# Side-chain replacements in a nanobody against a Bacillota glycosyltransferase

The target was a glycosyltransferase family 2 protein from Bacillota, possibly a single domain of it.

Target sequence: MSKVSIIVPIYKVENFLGRCINSIVNQSYKNLEIILVDDGSPDKCGVMIDEYKKSDSRIISLHKKNGGLSDARNYGMKYVTGEYVFFLDSDDYIELDTIEYLVENIKKTMLT

Starting nanobody, numbered sequentially along the chain: EVQLVESGGGLVQAGGSLRLSCVASGITISTNLMAWYRQPPGNERDWVATILFSRINYADSVKGRFTVSRDNAKNTLYLQMNSLEPEDTATYYCWDVTDNIWGQGTLVTVSS

Structure prediction before any mutation:
């Protein structure tokens, strides 16, 4: 089973972040590396991602000085060990089977 | 109105047991990351435990003595505290990390 790395850049989204992370943790595809990048958020996001790390060993919580979306994504890329990498916006969420579906489609394309 | 209400605190002798309850209203906590924290007198809040679905994690200081459970039908989070020590004296809070909502706390005093 291929490992999938999901990078989530985070800044000032404390009211949306929980649903985003829950949607990743609850994915039907289990072989995940969940890279949460706190881009120097002034709200509770930093504390929240450290709390989520306590609950799920697949989570890597990272904290950096604010540098903007591209900088946070690049910072997260340094920690990737997965065969596939997906980016998810911290104010968004995904359906239960989204990663499973995407991996299946990638593998179908590779077999042709 | 959305709130978390802790109860079950009180005075107990060392070696005793207490069960704390955290009742949620206005939200459903069944799929949320929930945590127990405690604040000893004159100190900062310390992490005690987290629960997300079947994933339960404990601070080293309480492992083997404290048990977290969730009753989804009653929308209630529990903390069973056994073999209590004076160092467990604190105000205990539940935190809905997913929705970023704290309860008001319940005081536990453990006498020697």
């Amino acid at each position: 089973m291929s490992k999938v790395s999901i990078i989530v850049p985070i800044y000032k989204v404390e009211n949306f972040l929980g649903r985003c992370i829950n949607s990743i943790v609850n994915q039907s595809y289990k072989n995940l590396e969940i890279i949460l990048v706190d881009d120097g958020s002034p709200d509770k996001c930093g504390v929240m991602i450290d709390e989520y790390k306590k609950s799920d060993s697949r989570i890597i919580s990272l904290h950096k000085k604010n540098g903007g979306l591209s900088d946070a994504r690049n910072y997260g890329m340094k920690y990737v060990t997965g065969e596939y990498v997906f980016f998810l916006d911290s104010d968004d969420y995904i359906e239960l089977d989204t990663i499973e579906y995407l991996v299946e489609n990638i593998k179908k394309t590779m077999l042709t | 109105e959305v709130q978390l209400v802790e109860s079950g605190g009180g005075l107990v002798q060392a070696g005793g047991s207490l069960r704390l309850s955290c009742v949620a209203s206005g939200i459903t906590i069944s799929t949320n990351l929930m945590a127990w924290y405690r604040q000893p007198p004159g100190n900062e809040r310390d992490w005690v435990a987290t629960i997300l679905f079947s994933r339960i994690n404990y601070a080293d200081s309480v492992k083997g003595r404290f048990t977290v459970s969730r009753d989804n039908a009653k929308n209630t989070l529990y903390l069973q505290m056994n073999s209590l020590e004076p160092e467990d004296t604190a105000t205990y809070y539940c935190w809905d990390v997913t929705d970023n909502i704290w309860g008001q706390g319940t005081l536990v005093t453990v006498s020697s």

All structures and binding outcomes here were computed, and none was measured in an experiment.

## N100→S

Replacing N100 in the binder's CDR3 with serine reduced predicted binding. The asparagine had only grazed target E14 and K44, which did little to explain the loss, and the serine design could not be placed reliably on the target. N100 was kept.

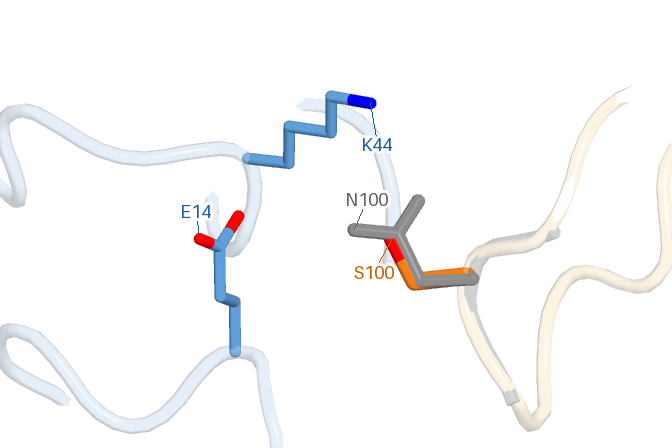
N100→S near target E14 and K44, with the old side chain gray, the new one orange and target residues blue. These views use one predicted model apiece and draw its polar contacts as dashes; a bond that most other predictions lack is treated as absent in the text.

## T98→D

With T98→D in CDR3, the nanobody was predicted to bind far worse. The threonine had rested against target G18 and N22 and hydrogen-bonded to N22 and Y52. The aspartate's contacts were uncertain, but a charge may have been costly in such a closely packed spot.

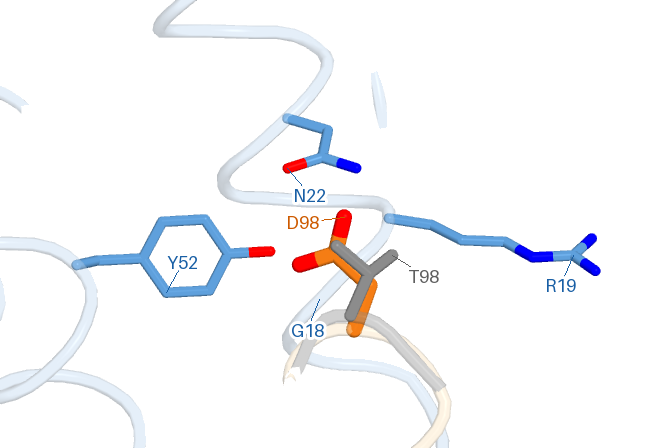
T98→D overlaid on the earlier pose, with target G18, R19, N22 and Y52.

## N32→Q/L33→S

The CDR1 pair N32→Q/L33→S greatly reduced predicted binding. Binder N32 had scarcely reached target N22, whereas L33 had packed against target E51 and Y52. No dependable pose emerged. Losing the leucine's nonpolar bulk was a plausible cause, though the two replacements were not separated.

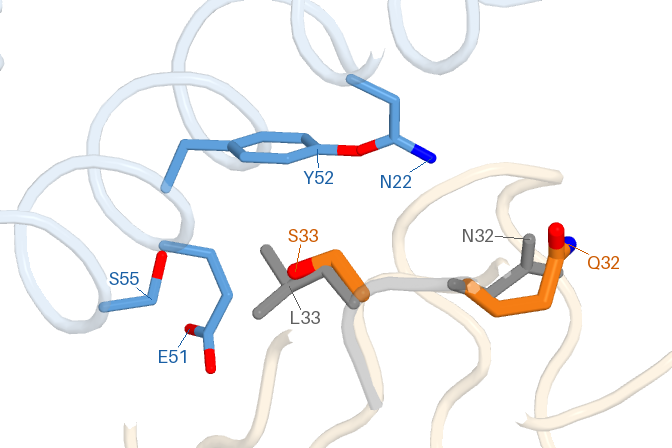
N32→Q/L33→S overlaid on the earlier pose, with target N22, E51, Y52 and S55.

## A35→H/F53→K

Combining A35→H in CDR1 with F53→K in CDR2 lowered predicted binding. Binder A35 had brushed target E51, and F53 had lain against target N26. The new arrangement was uncertain, leaving both crowding by histidine and loss of the aromatic ring as possible reasons.

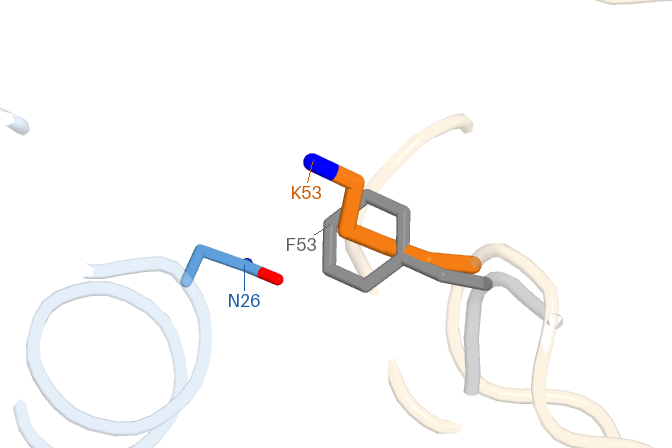
F53→K beside target N26.

## T31→Y/R55→S

The design with T31→Y in CDR1 and R55→S in CDR2 was predicted to bind worse. Binder T31 had made a backbone hydrogen bond to target N22, and R55 a salt bridge to target D56, despite the like charge of target R58 nearby. The pose was unreliable, but serine could not have preserved that salt bridge, which may have contributed.

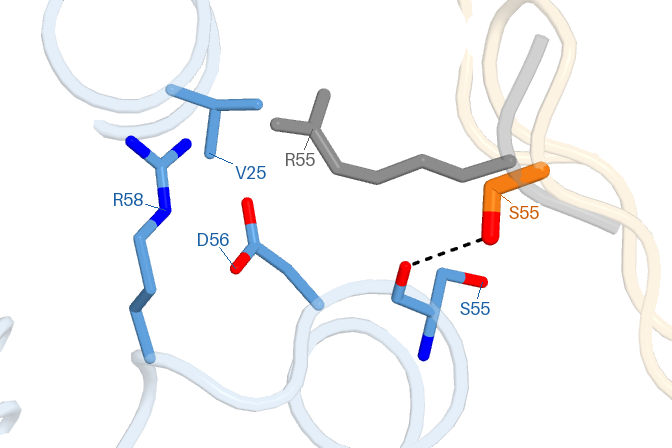
Binder R55→S among target V25, S55, D56 and R58.

## L52→F/N100→M

Predicted binding fell with L52→F in CDR2 and N100→M in CDR3, so the starting nanobody remained the best design so far. Binder L52 had sat against target V25 and Y52, while N100 had been peripheral. A rigid ring may have fitted the leucine's site poorly, but there was no trustworthy pose to check, and methionine could have shared the blame.

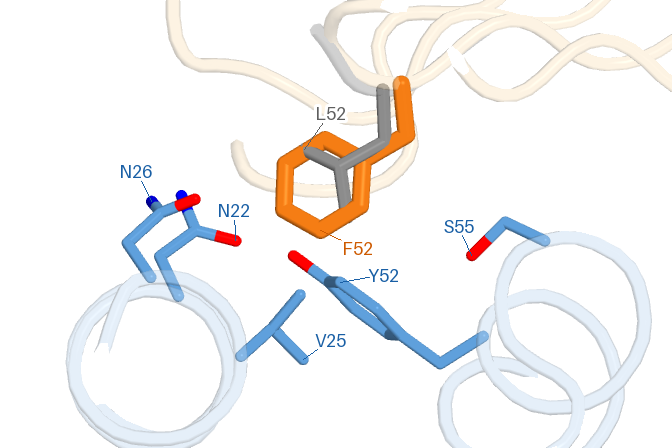
Binder L52→F among target N22, V25, N26, Y52 and S55.

## N32→S/N100→G

Predicted binding improved with N32→S in CDR1 and N100→G in CDR3, and both were carried forward. Binder S32 grazed target N22 as the asparagine had, and G100 kept only a faint contact with target K44. Elsewhere, binder F53 gained packing against target V25, and V97 lost its packing against target Y52. These contacts did not clearly explain the gain, although smaller residues may have let the loops settle differently.

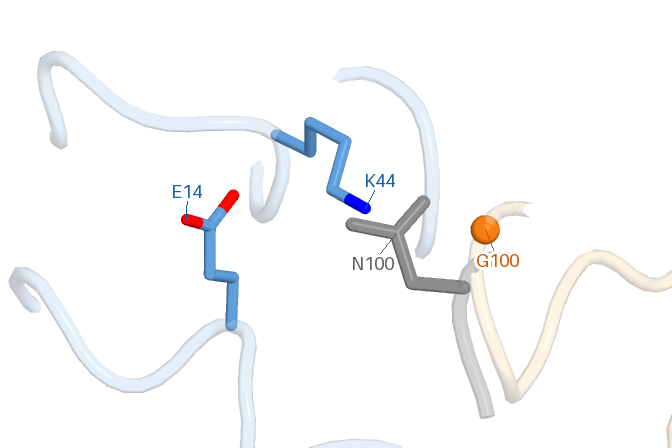
N100→G near target E14 and K44.

## T98→N

The single CDR3 replacement T98→N greatly improved predicted binding and was kept. In the best design so far, the threonine had touched target G18 and hydrogen-bonded to Y52. Asparagine preserved that bond, packed against target M48 and Y52, and added a backbone hydrogen bond to K44. Binder N57 also gained packing against target K54, while V97 lost it against target M48.

Asparagine resembles the earlier aspartate in shape, but is neutral and can donate hydrogen bonds. Although the two were tried in different backgrounds, the contrast suggested that this site favored an uncharged polar group.

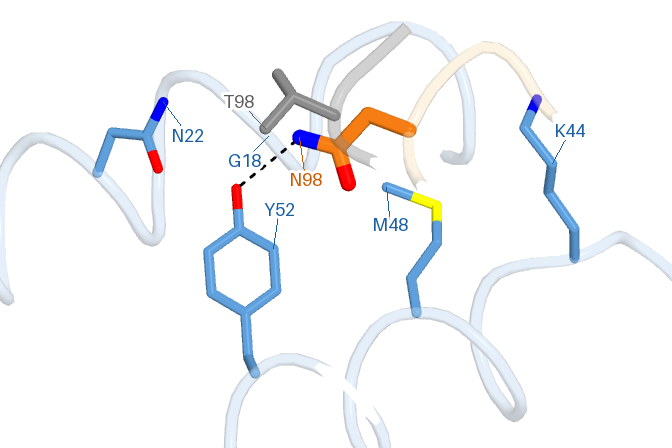
T98→N among target G18, N22, K44, M48 and Y52.

## L52→M/D99→E

Adding L52→M in CDR2 and D99→E in CDR3 sharply reduced predicted binding. Binder L52 had nestled against target V25, Y52 and S55, while D99 had hardly reached target K44. Both replacements kept the general chemistry but lengthened the side chain, so shape may have mattered. Their contacts could not be established.

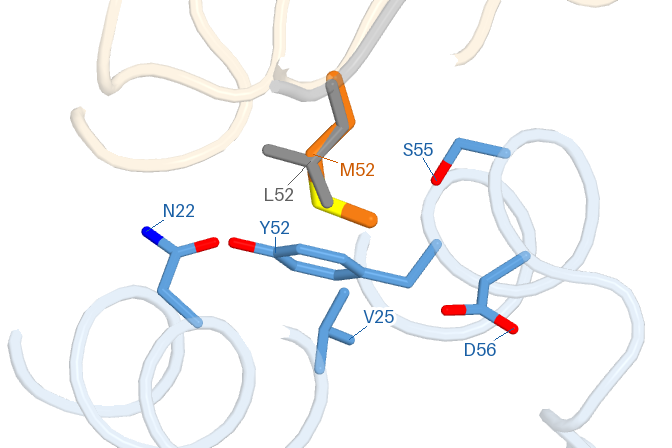
Binder L52→M among target N22, V25, Y52, S55 and D56.

## T31→D/I56→T

With T31→D in CDR1 and I56→T in CDR2, the nanobody was predicted to bind better and became the best design so far. Binder T31 had by then only skimmed target N22, and D31 restored the backbone hydrogen bond. Binder position 56 made no lasting target contact before or after.

Binder V97 regained packing against target M48 as N98 lost it, and N57 lost its packing against target K54 and a hydrogen bond to the backbone of target S55. Neither replacement could be credited alone for the net gain.

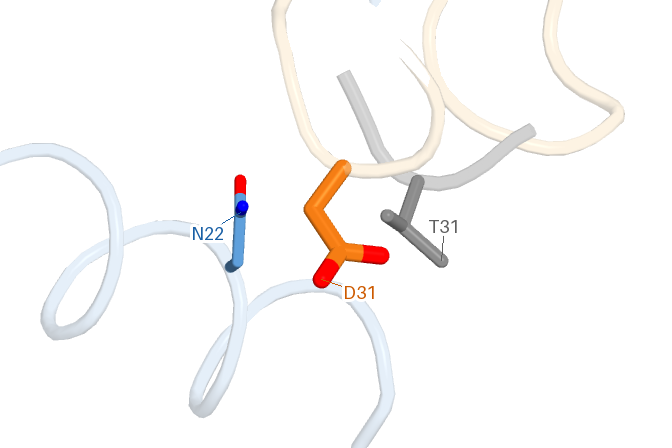
T31→D beside target N22.

## L33→R

On its own, L33→R in CDR1 caused a large drop in predicted binding. The leucine had packed against target E51 and Y52. Arginine might in principle have paired with the glutamate, but no reliable pose was found. The site appeared to favor compact nonpolar packing over a long, charged side chain.

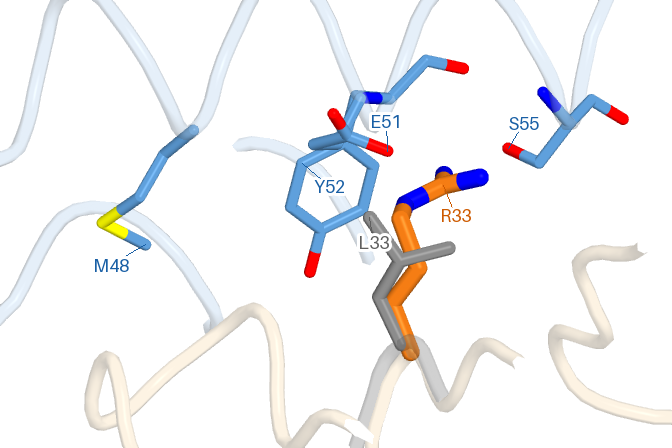
L33→R overlaid on the earlier pose, with target M48, E51, Y52 and S55.

## F53→T/N57→W

The design carrying F53→T/N57→W in CDR2 was predicted to bind much worse. Binder F53 had covered target N22 and N26, and N57 had hydrogen-bonded to the backbone of target K54. The new contacts were unresolved. Either shrinking the first side chain or swapping the small amide for a bulky ring could have been responsible.

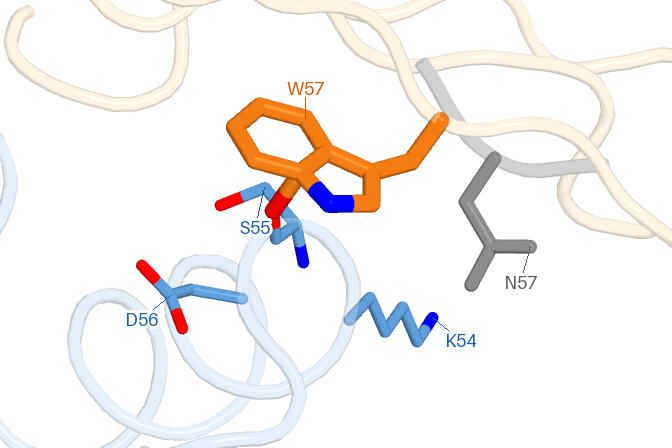
N57→W near target K54, S55 and D56.

## F53→L

The CDR2 replacement F53→L reduced predicted binding. Where phenylalanine had packed against target N22 and N26, leucine only just reached N26. Hydrophobicity alone therefore seemed insufficient, and the ring's reach and flat face probably suited these two amides better.

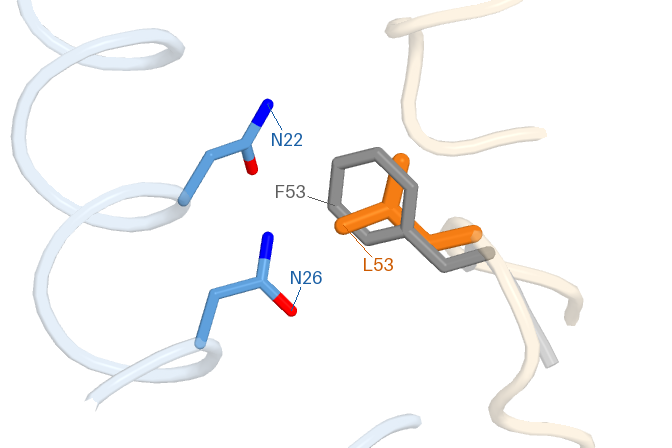
F53→L beside target N22 and N26.

## L52→Y/N57→F

Predicted binding was far lower with L52→Y/N57→F in CDR2. Binder L52 had contacted target Y52 and S55, and N57 had bonded to the backbone of target K54. Phenylalanine's side chain could not make such a hydrogen bond, and two added rings may have crowded the loop, but the pose was too uncertain to tell.

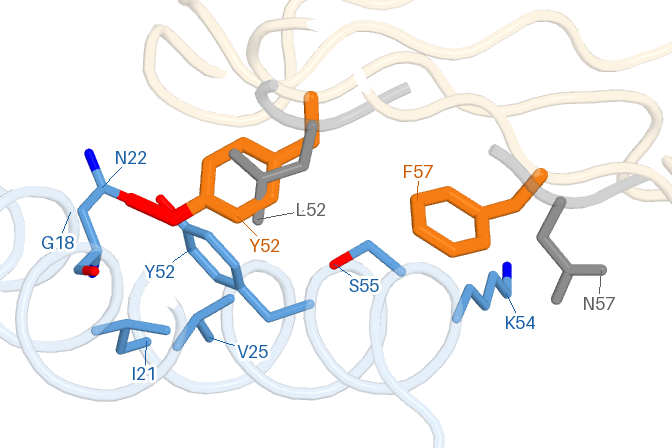
Binder L52→Y/N57→F with target G18, I21, N22, V25, Y52, K54 and S55.

## L33→T/F53→K

Together, L33→T in CDR1 and F53→K in CDR2 strongly reduced predicted binding. They removed the leucine that met target E51 and Y52 and the ring that met target N22 and N26. No clear placement emerged, but the result agreed with the earlier losses from single replacements at both positions.

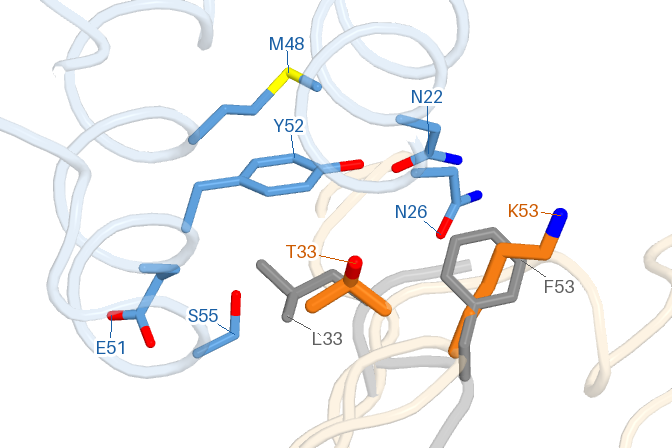
L33→T/F53→K overlaid on the earlier pose, with target N22, N26, M48, E51, Y52 and S55.

## F53→T/V97→Y

Pairing F53→T in CDR2 with V97→Y in CDR3 gave a design predicted to bind far worse. Binder F53 had lain across target N22 and N26, and V97 had fitted against target M48 and E51. Tyrosine may have been too large for the valine's space, but the pose was doubtful and the lost phenylalanine could also have accounted for the drop.

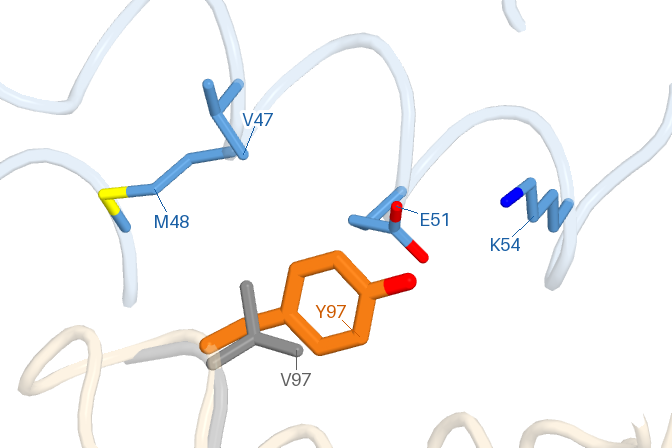
V97→Y overlaid on the earlier pose, with target V47, M48, E51 and K54.

## R55→Y/G100→D

Predicted binding declined with R55→Y in CDR2 and G100→D in CDR3. The tyrosine kept the arginine's packing against target V25 and removed the like charge near R58, but gave up the packing and salt bridge with D56. Binder D100 packed against target K44 and formed a salt bridge with it, where glycine had hardly touched.

Meanwhile, binder N98 lost its backbone hydrogen bond to target K44 and its packing against Y52. The new salt bridge apparently did not make up for the combined losses.

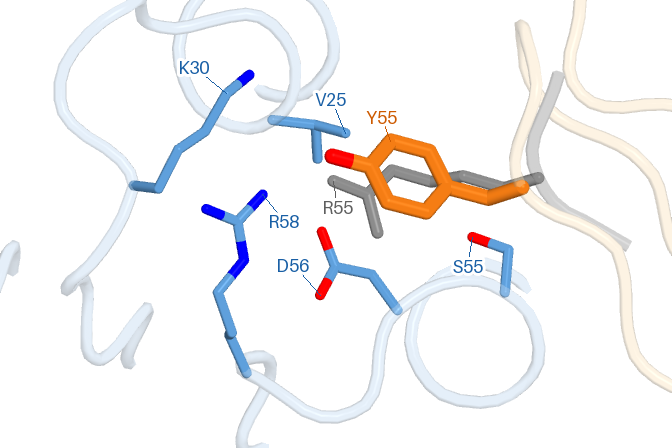
Binder R55→Y among target V25, K30, S55, D56 and R58.

## W95→K

After W95→K in CDR3, predicted binding was greatly reduced. Tryptophan had packed against target V47 and E51, whereas lysine made only a salt bridge with E51. Binder F53 gained packing against target V25, but Y37 and N98 lost hydrogen bonds to target K54 and K44, respectively, and T50 lost its packing against target S55. The broad indole ring probably supported the surrounding interface in a way that a charge pair could not.

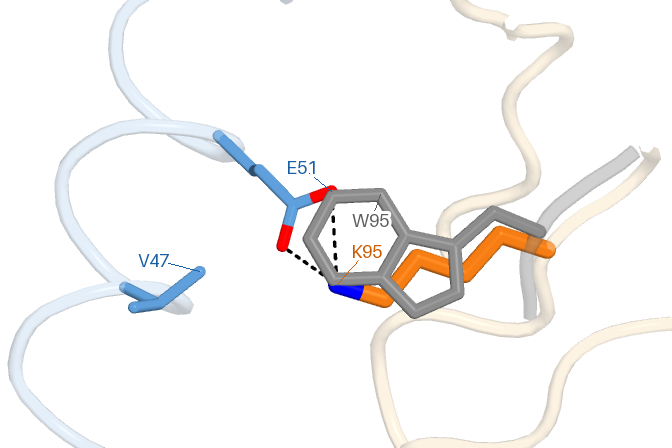
W95→K beside target V47 and E51.

## L33→Y/V97→A

The nanobody with L33→Y in CDR1 and V97→A in CDR3 was predicted to bind much worse. Both original residues had pressed against target E51, with the leucine also reaching Y52 and the valine M48. Enlarging one while shrinking the other presumably spoiled their shared fit, though the new contacts could not be determined.

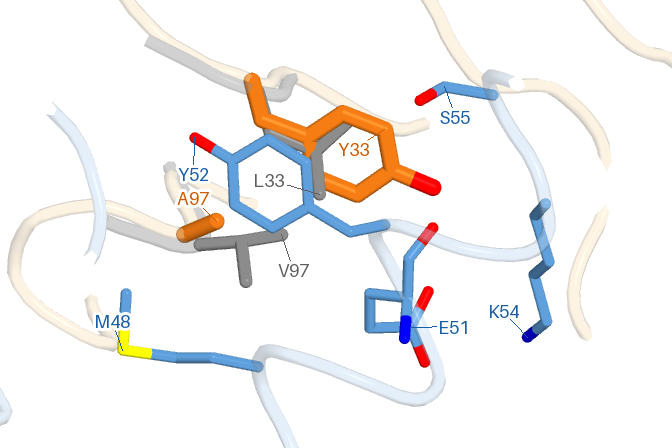
L33→Y/V97→A overlaid on the earlier pose, with target M48, E51, Y52, K54 and S55.

## T31→D/N32→S/I56→T/T98→N/N100→G

The best design overall carried these five replacements. It was predicted to bind far better than the starting nanobody, and its interface was modelled with confidence.

Final sequence: EVQLVESGGGLVQAGGSLRLSCVASGITISDSLMAWYRQPPGNERDWVATILFSRTNYADSVKGRFTVSRDNAKNTLYLQMNSLEPEDTATYYCWDVNDGIWGQGTLVTVSS

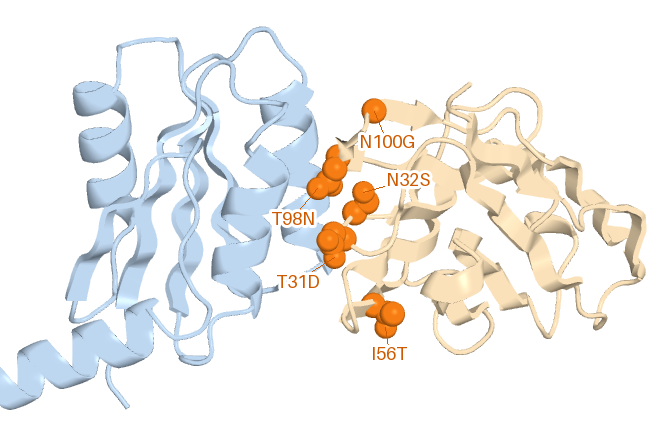
The whole final complex, with the target pale blue, the binder pale orange and side chains that differ from the start as orange spheres.

## What the predictions favored

On this largely helical site, the predictions favored closely fitted nonpolar side chains. Binder L33, W95 and V97 covered target V47, M48, E51 and Y52, binder L52 met target Y52 and S55, and the aromatic F53 lay against target N22 and N26. Single replacements supported keeping L33, F53 and W95, while the evidence for L52 and V97 came only from pairs.

Among polar contacts, the clearest preference was for a neutral amide at binder position 98, hydrogen-bonded to target Y52. The favored design also had binder D31 bonded to target N22, R55 paired with target D56, and N57 bonded to the backbone of target K54. Binder Y37, W47 and T50 contacted the target's E51, K54 and S55 patch but were never varied. Small residues at binder positions 32 and 100 helped when introduced together.

The predictions argued against aspartate at binder position 98, against resizing the fitted aliphatic residues or putting large rings at 57, and against trading established packing for a charge, even when that charge formed a salt bridge.